# Side-chain swaps in a nanobody against a phage gp6-like head-tail connector protein

The starting design is a nanobody (VHH) modelled against a largely acidic helical surface and the N-terminal segment of its target, a phage gp6-like head-tail connector protein. All structures and binding effects here are computed estimates that await experimental confirmation.

Target sequence: MYITLCEAKKHLLIDYSFNQDDEYILALIDVAEDAVAINLNVQLASITVGGELPPAVKAAILLLVGNLYANREPVAYTSVNKVPYTFDYLISLYKNYK

Starting design: QVQLVESGGGLVQPGGSLRLSCAASGFDFRYHSMNWVRQPPGKGLEWVSGIRPFRGRKTYADSVEGRFTIIRDNDKKMVYLQMTSLKTEDTAVYYCARYFTHRTREAYGHEGQGTQVTVSS

Computed backbone of the complex, before any changes:
């Protein structure tokens, strides 16, 4: 995983000391990163710069985590069909930006 | 209580083969990724390989691609690392984990004692 638990909780507006959902959030990050990697048809490791994901890719992962968390979606791979248009826009920026 | 127990390490010669095992308990194994990480002597954790739940998509570090194979068995709650063409630089303590964060080099989940792999002529 490239997104940290701390970053995900910050995006979700969850106090870091509130750890009751930590295992669930870790599972959501893992699913979201895989869904984005499939969408881009890449391994995420191949697109890092200085160990960081591109900002648009990171935003797309966090958007997906936020959507799944708000809806309490199962940790099983849920379809990107529920992802808002902002997700598709962020993915397209990465694909078109050289 | 989550438990991950590694086994199958040993002393092998360069070019040799070894199969590591990880027995998982205390969580629903079917829904989680599994990873192998290793700690070479005097160094930090290094990610080796990962396997996704369900479709079982496999990923490998560049240093082991083509030599190592990760395998999961959901019925037995086991993950394996089949290692071939072993090199002296593969010498490390090997651990299994559910999650690994590349930026911080941290493994998440309960860490077992690991299993020592030593490659020496």
């Amino acid at each position: 995983m490239y997104i940290t638990l701390c970053e995900a909780k910050k995006h979700l507006l969850i106090d870091y000391s509130f750890n009751q959902d930590d295992e669930y959030i870790l599972a959501l990050i893992d699913v979201a990163e895989d869904a984005v990697a499939i969408n881009l048809n890449v391994q995420l490791a191949s697109i890092t710069v200085g160990g960081e994901l591109p900002p648009a890719v990171k935003a797309a992962i966090l958007l997906l985590v936020g959507n799944l968390y708000a809806n309490r979606e199962p940790v099983a791979y849920t379809s990107v069909n529920k992802v808002p248009y902002t997700f598709d826009y962020l993915i397209s920026l990465y694909k078109n930006y050289k | 209580q989550v438990q991950l127990v590694e086994s199958g390490g040993g002393l092998v010669q360069p070019g040799g083969s070894l199969r590591l095992s990880c027995a998982a308990s205390g969580f629903d194994f079917r829904y989680h990724s599994m990873n192998w990480v290793r700690q070479p002597p005097g160094k930090g954790l290094e990610w080796v390989s990962g396997i996704r739940p369900f479709r079982g998509r496999k990923t490998y570090a560049d240093s082991v691609e083509g030599r190592f194979t990760i395998i999961r068995d959901n019925d037995k709650k086991m993950v394996y690392l089949q290692m071939t063409s072993l090199k002296t630089e593969d010498t490390a303590v090997y651990y299994c984990a559910r999650y690994f964060t590349h930026r911080t080099r941290e493994a998440y989940g309960h860490e077992g004692q690991g299993t020592q792999v030593t490659v020496s002529s």

Numbering is sequential along each chain and follows no antibody scheme. Binder Arg52, Arg57, Arg98 and Arg103 form salt bridges with the target, and Ser33 hydrogen-bonds to target Asp30. Binder Tyr99 lies against target Met1, Leu26, Ala27 and Asp30, while Phe100 and His102 pair their backbones with that of target Met1. Each variant is made from, and compared with, the best design so far, called the working design.

Variant 1. R57M replaces an arginine that forms a salt bridge with target Asp34. Modelling says the swap leaves the interface about as strong, and it is not kept. Met57 rests against target Gln43, and binder Arg55 gains contact with target Ile38, which may offset the lost charge pair.

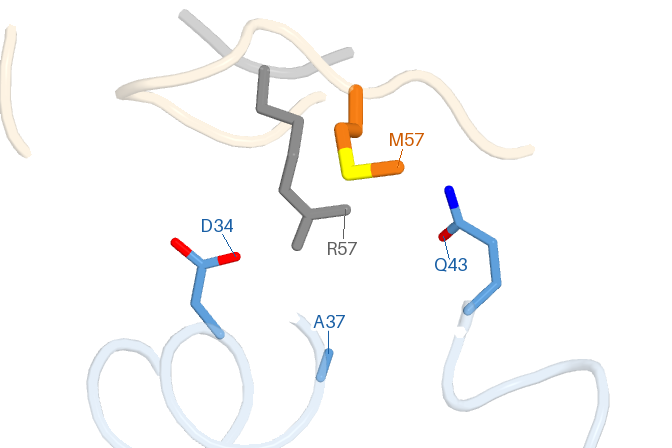
R57M near target Asp34, Ala37 and Gln43, with the old side chain gray, the new one orange and target residues blue. Throughout, dashed lines are the polar contacts of just the one model drawn; the text goes by what most predictions agree on, which may be fewer bonds.

Variant 2. R52E+H102K changes Arg52, which bridges to target Asp30 and Asp34, and His102, which contacts target Met1 and Tyr2. Predicted affinity turns out about unchanged, so the starting design stays. The binder adopts a different pose, with Glu52 meeting target Val49, Pro54 and Tyr94, and Lys102 pairing with target Glu52. The tie therefore says little about either swap in the original pose.

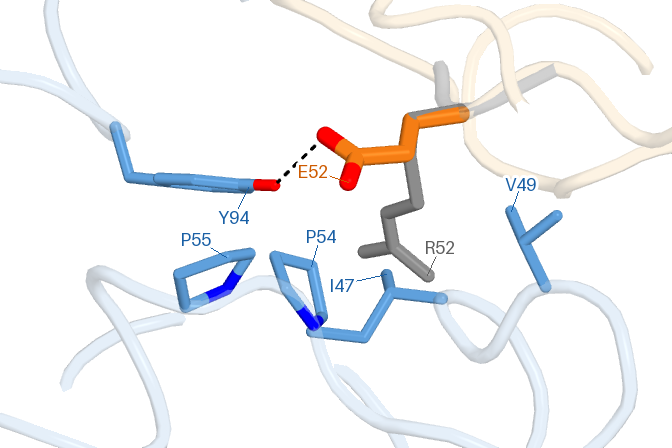
R52E near target Val49, Pro54 and Tyr94, with the old binder laid onto the new pose.

Variant 3. Y99L removes the ring lying against target Met1, Leu26, Ala27 and Asp30. For this swap, computed binding is lower, and it is dropped. No reliable pose emerges; a branched leucine probably cannot cover the patch as a flat ring does.

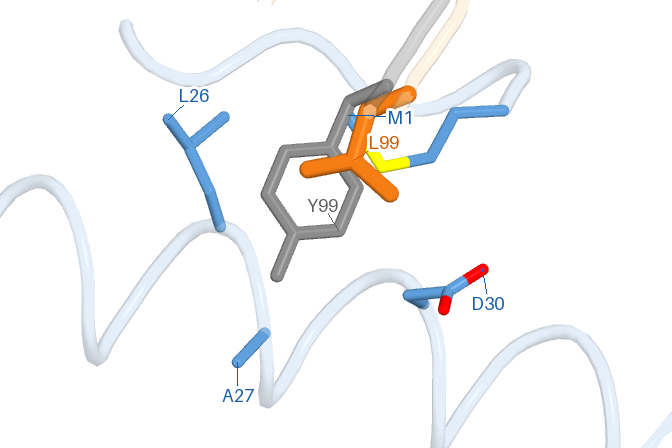
Y99L with target Met1, Leu26, Ala27 and Asp30.

Variant 4. R57E reverses the charge of the residue paired with target Asp34. Taken alone, this variant is predicted to bind far more tightly, and it becomes the working design. The pose shifts: Glu57 meets target Gln43, binder Arg52 trades its bridge to target Asp34 for one to Glu33, and binder Phe54 reaches target Ile38. Since methionine brings no gain here, the acidic group may favor the shifted pose, though the contacts do not show why.

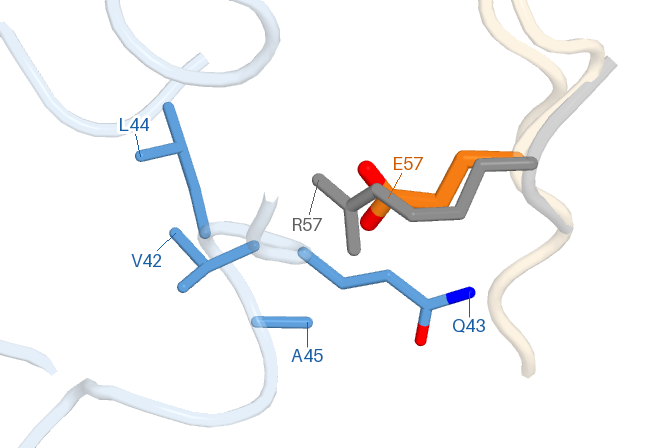
R57E near target Val42, Gln43, Leu44 and Ala45, with the old binder laid onto the new pose.

Variant 5. R55T+H102K replaces Arg55, which hydrogen-bonds to target Ala37, Asn41 and Val42 and touches Ile38, and His102, which engages target Met1 and Tyr2. With both swaps, the modelled association deteriorates sharply, and neither is kept. Thr55 hydrogen-bonds to target Asp34, while Lys102 only grazes target Met1 and Tyr2. Losing the backbone bond at position 102 may matter, but the two effects cannot be separated.

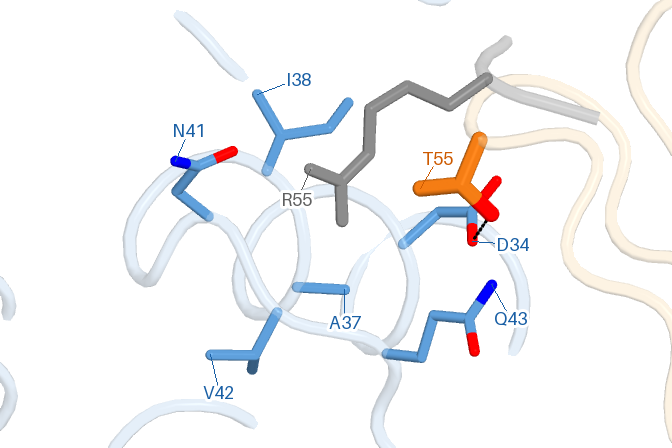
R55T with target Asp34, Ala37, Ile38, Asn41 and Val42.

Variant 6. R98N+Y99M removes the salt bridge to target Glu23 and the neighboring ring over target Leu26 and Ala27. Modelling says the pair greatly weakens the interface, so it is discarded. The binder cannot be placed with confidence, and either loss could be responsible.

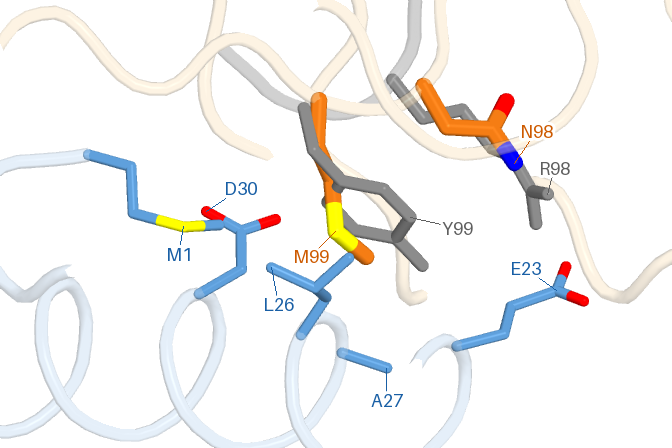
R98N+Y99M with target Met1, Glu23, Leu26, Ala27 and Asp30.

Variant 7. Y31L changes a tyrosine that only brushes target Asp30. Computed affinity turns out essentially unchanged, and Tyr31 stays. Leu31 lightly touches target Asp30, Val75 and Ala76, and binder Phe54 gains contact with target Tyr77. Position 31 appears too peripheral to matter much.

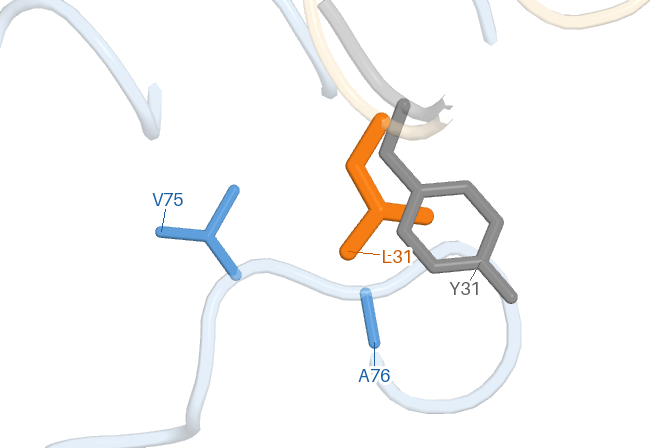
Y31L near target Val75 and Ala76.

Variant 8. E57S+Y99H replaces the glutamate beside target Gln43 and the tyrosine on the target's Leu26 patch. For this pair, predicted binding is much lower, and the working design stands. No dependable pose results. Losing the acid, introducing a smaller and more polar ring, or both may account for this.

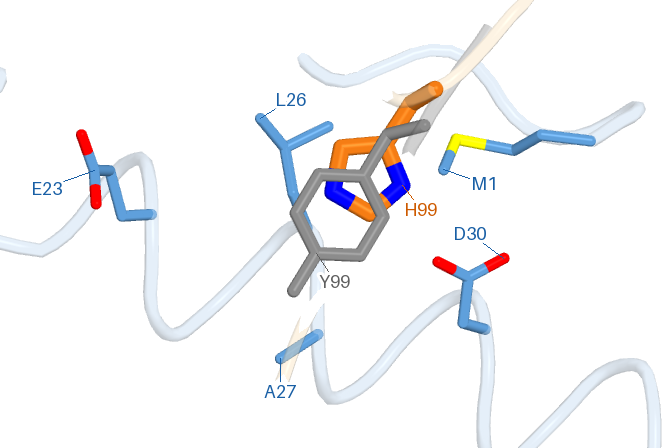
Y99H with target Met1, Glu23, Leu26, Ala27 and Asp30.

Variant 9. R103N removes an arginine that bridges to target Glu7 and Glu52 and touches Thr4, while lying near the like charge of target Lys58. By prediction, this variant binds less tightly than the working design, and it is set aside. Asn103 makes only a hydrogen bond to target Glu52, suggesting that the salt bridges outweigh any repulsion from the lysine.

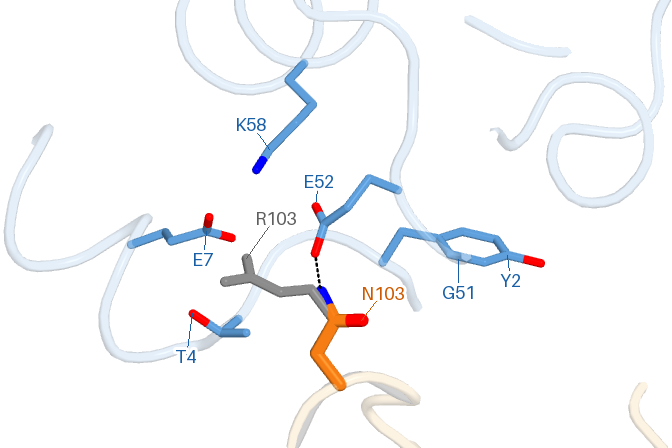
R103N with target Thr4, Glu7, Glu52 and Lys58.

Variant 10. Y99M alone replaces the ring contacting target Met1, Leu26, Ala27 and Asp30. The predicted call is a large reduction in binding, so Tyr99 remains. The pose becomes uncertain. A flexible hydrophobic chain seems a poor substitute for the ring, and this swap could by itself explain variant 6.

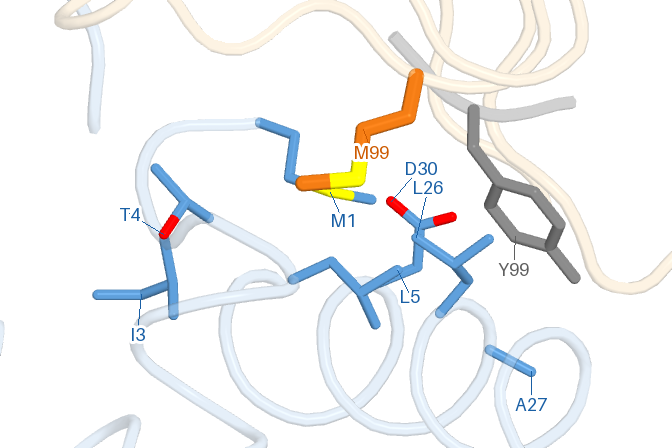
Y99M with target residues including Met1, Leu26, Ala27 and Asp30.

Variant 11. R98Y+Y99K alters the partner of target Glu23 and the ring on target Leu26 and Ala27. With these swaps, the computed association deteriorates greatly, and both are dropped. There is no trustworthy pose, but plausibly the salt bridge is missed and lysine's charge suits the partly nonpolar patch poorly.

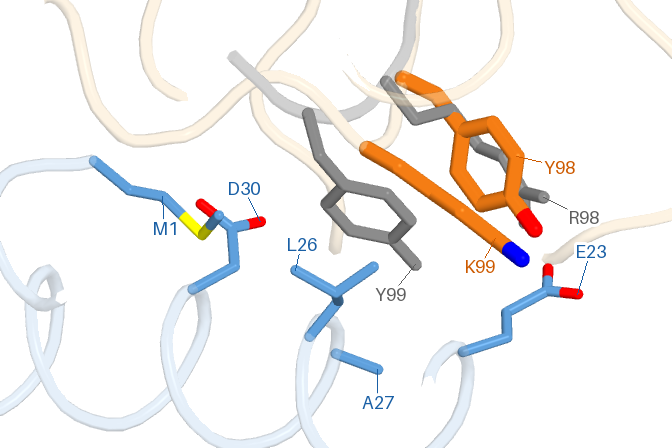
R98Y+Y99K laid onto the earlier design's pose, near target Met1, Glu23, Leu26 and Asp30.

Variant 12. R52Y+P53K changes Arg52, which bridges to target Asp30 and Glu33, and Pro53, which skims target Asp34. Modelling says the interface is much weaker, and the pair is rejected. No clear placement is found. Lost charge pairing and a loop loosened by removing proline are both possible causes.

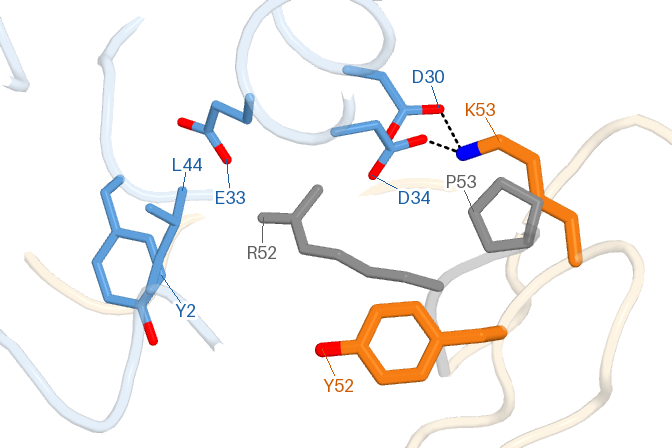
R52Y+P53K with target Asp30, Glu33 and Asp34.

Variant 13. R55Y+Y99V replaces the arginine bonded to target Ala37, Asn41 and Val42 and the ring on the target's Leu26 patch. Expected affinity turns out far lower, and neither swap is retained. The pose is unresolved. Earlier single swaps cast suspicion on Val99, although Tyr55 may contribute.

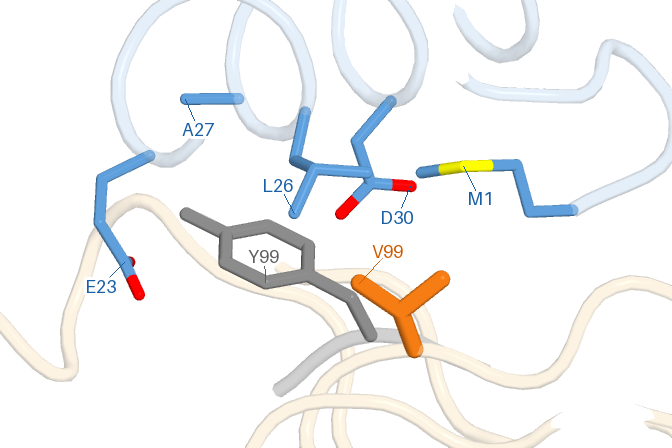
Y99V with target Met1, Glu23, Leu26, Ala27 and Asp30.

Variant 14. R55S shortens the side chain that reaches target Ala37, Ile38, Asn41 and Val42. For this swap, predicted binding is higher, and it joins R57E in the working design. Ser55 hydrogen-bonds to target Asp34 through both backbone and side chain and touches target Ile38, which binder Phe54 no longer reaches. A compact hydroxyl may engage the carboxylate without the cost of ordering a long arginine.

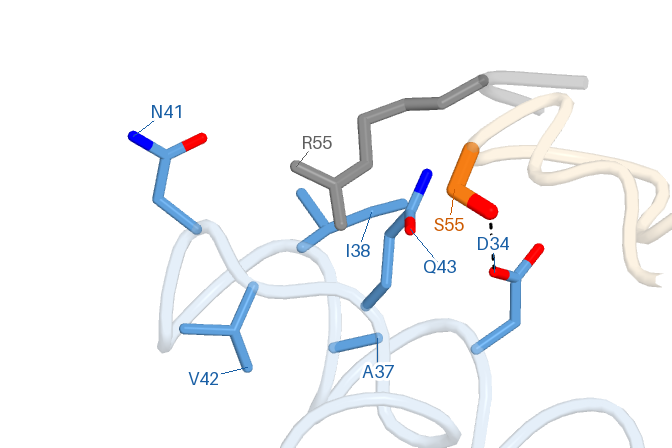
R55S with target Asp34, Ala37, Ile38, Asn41 and Val42.

Variant 15. E57D shortens the acid resting against target Gln43. On its own, this variant is expected to bind about as tightly as the working design, which keeps Glu57. Asp57 still meets target Gln43, though it sits near the like charge of target Asp34. Either acid apparently serves.

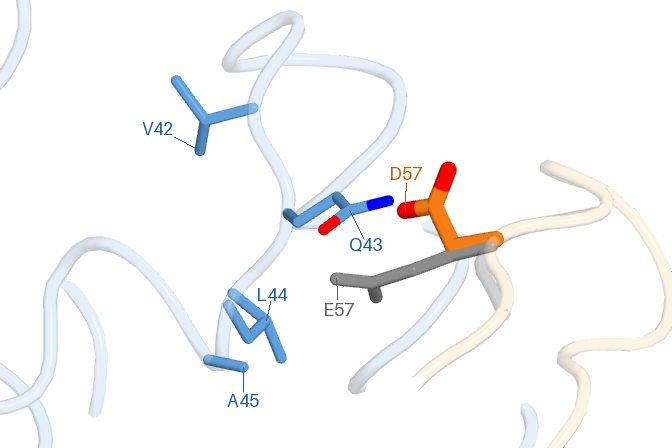
E57D near target Val42, Gln43, Leu44 and Ala45.

Variant 16. R52E reverses the charge that pairs with target Asp30 and Glu33 and lies against Asp34. The predicted call is sharply reduced binding, and Arg52 stays. No convincing pose forms, probably because glutamate repels this acidic cluster. The tie in variant 2 involves the same swap, but with a different background, a second swap and another pose.

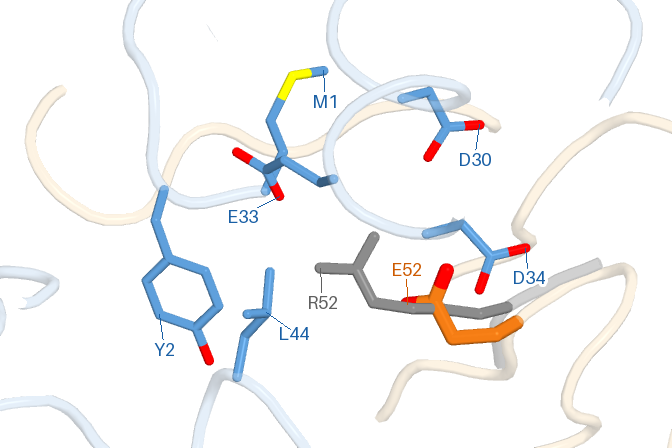
R52E with target Asp30, Glu33 and Asp34.

Variant 17. S55N+Y99F enlarges the serine bonded to target Asp34 and removes the hydroxyl from the ring on target Met1, Leu26, Ala27 and Asp30. With this pair, the modelled association deteriorates severely, and it is not adopted. Asn55 loses the hydrogen bonds, while Phe99 keeps its target contacts except Asp30. The contacts point toward position 55, without isolating it.

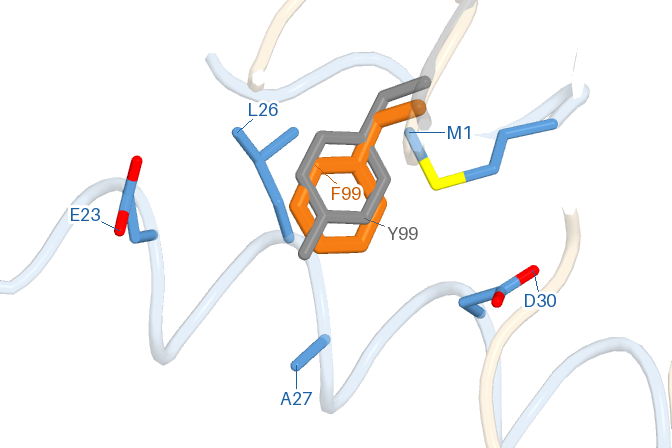
Y99F with target Met1, Glu23, Leu26, Ala27 and Asp30.

Variant 18. Y99F+T101N changes the ring on the target's Leu26 patch and a threonine touching target Thr4. Modelling says the pair strengthens the interface, and both swaps enter the working design. Phe99 covers target Met1, Leu26 and Ala27. Asn101 still touches target Thr4 and adds a hydrogen bond to the backbone of Ile3, while binder Arg103 gains one to the backbone of target Tyr2. A firmer hold on the target's N-terminus may explain the gain, though neither swap can be credited alone.

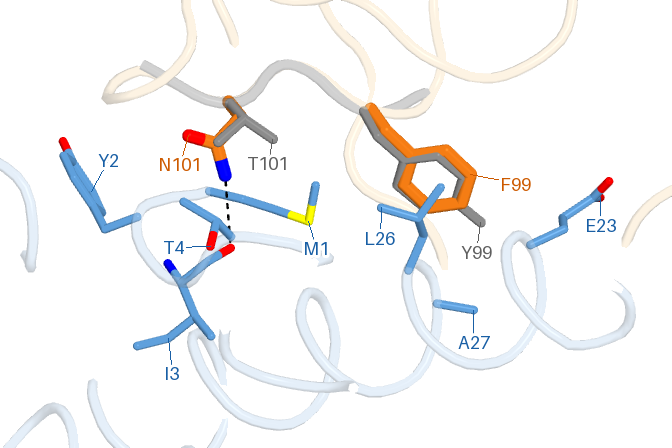
Y99F+T101N with target Met1, Tyr2, Ile3, Thr4, Leu26 and Ala27.

Variant 19. S55T adds a methyl group to the serine that bonds to target Asp34 and touches Ile38. Predicted affinity turns out lower, so Ser55 stays. Thr55 preserves the hydrogen bonds, and binder Arg52 and Pro53 even gain interactions with target Asp34, so the contacts do not explain the decline.

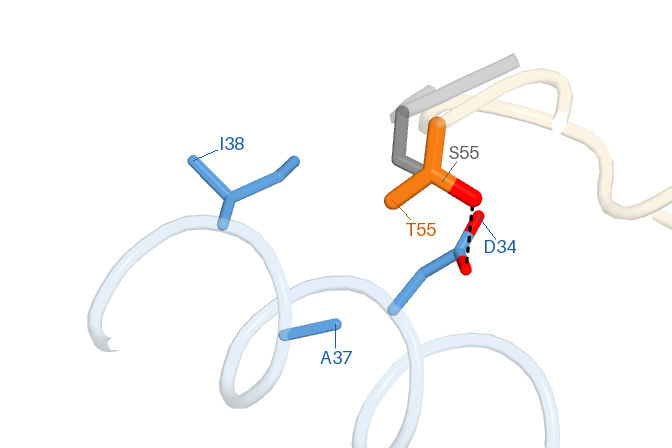
S55T with target Asp34, Ala37 and Ile38.

The best design overall is variant 18, which carries R55S+R57E+Y99F+T101N. It is predicted to bind far better than the starting design, with a confidently modelled interface.

Final design: QVQLVESGGGLVQPGGSLRLSCAASGFDFRYHSMNWVRQPPGKGLEWVSGIRPFSGEKTYADSVEGRFTIIRDNDKKMVYLQMTSLKTEDTAVYYCARFFNHRTREAYGHEGQGTQVTVSS

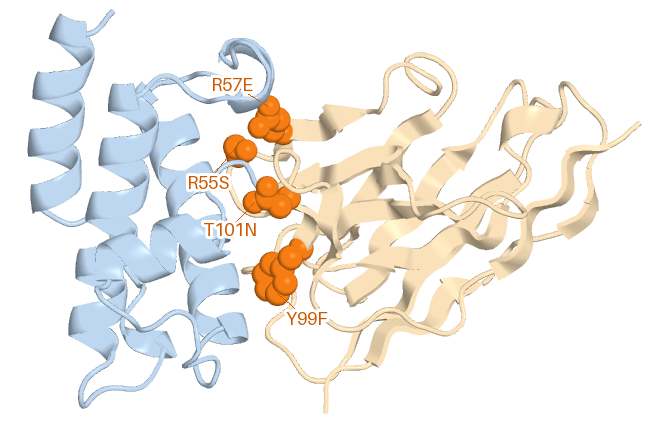
The final complex, with the target pale blue, the binder pale orange and side chains that differ from the start as orange spheres.

The predictions favor a binder with a six-membered aromatic ring at position 99, covering target Met1, Leu26 and Ala27. Around it they favor arginines facing target acids: Arg52 at Asp30 and Glu33, Arg103 at Glu7 and Glu52, and probably Arg98 at Glu23, although that position is never changed alone. The target's N-terminal backbone is held by the backbones of binder residues 100 and 102 and by Asn101, which is favored together with Phe99.

Despite the acidic surface, positive charge is not favored everywhere. Binder position 57 does best with an acid beside target Gln43, and position 55 with a small serine bonded to target Asp34. In this pose, the predictions argue against aliphatic side chains at 99, an acid at 52, loss of the charge at 103 and residues bulkier than serine at 55.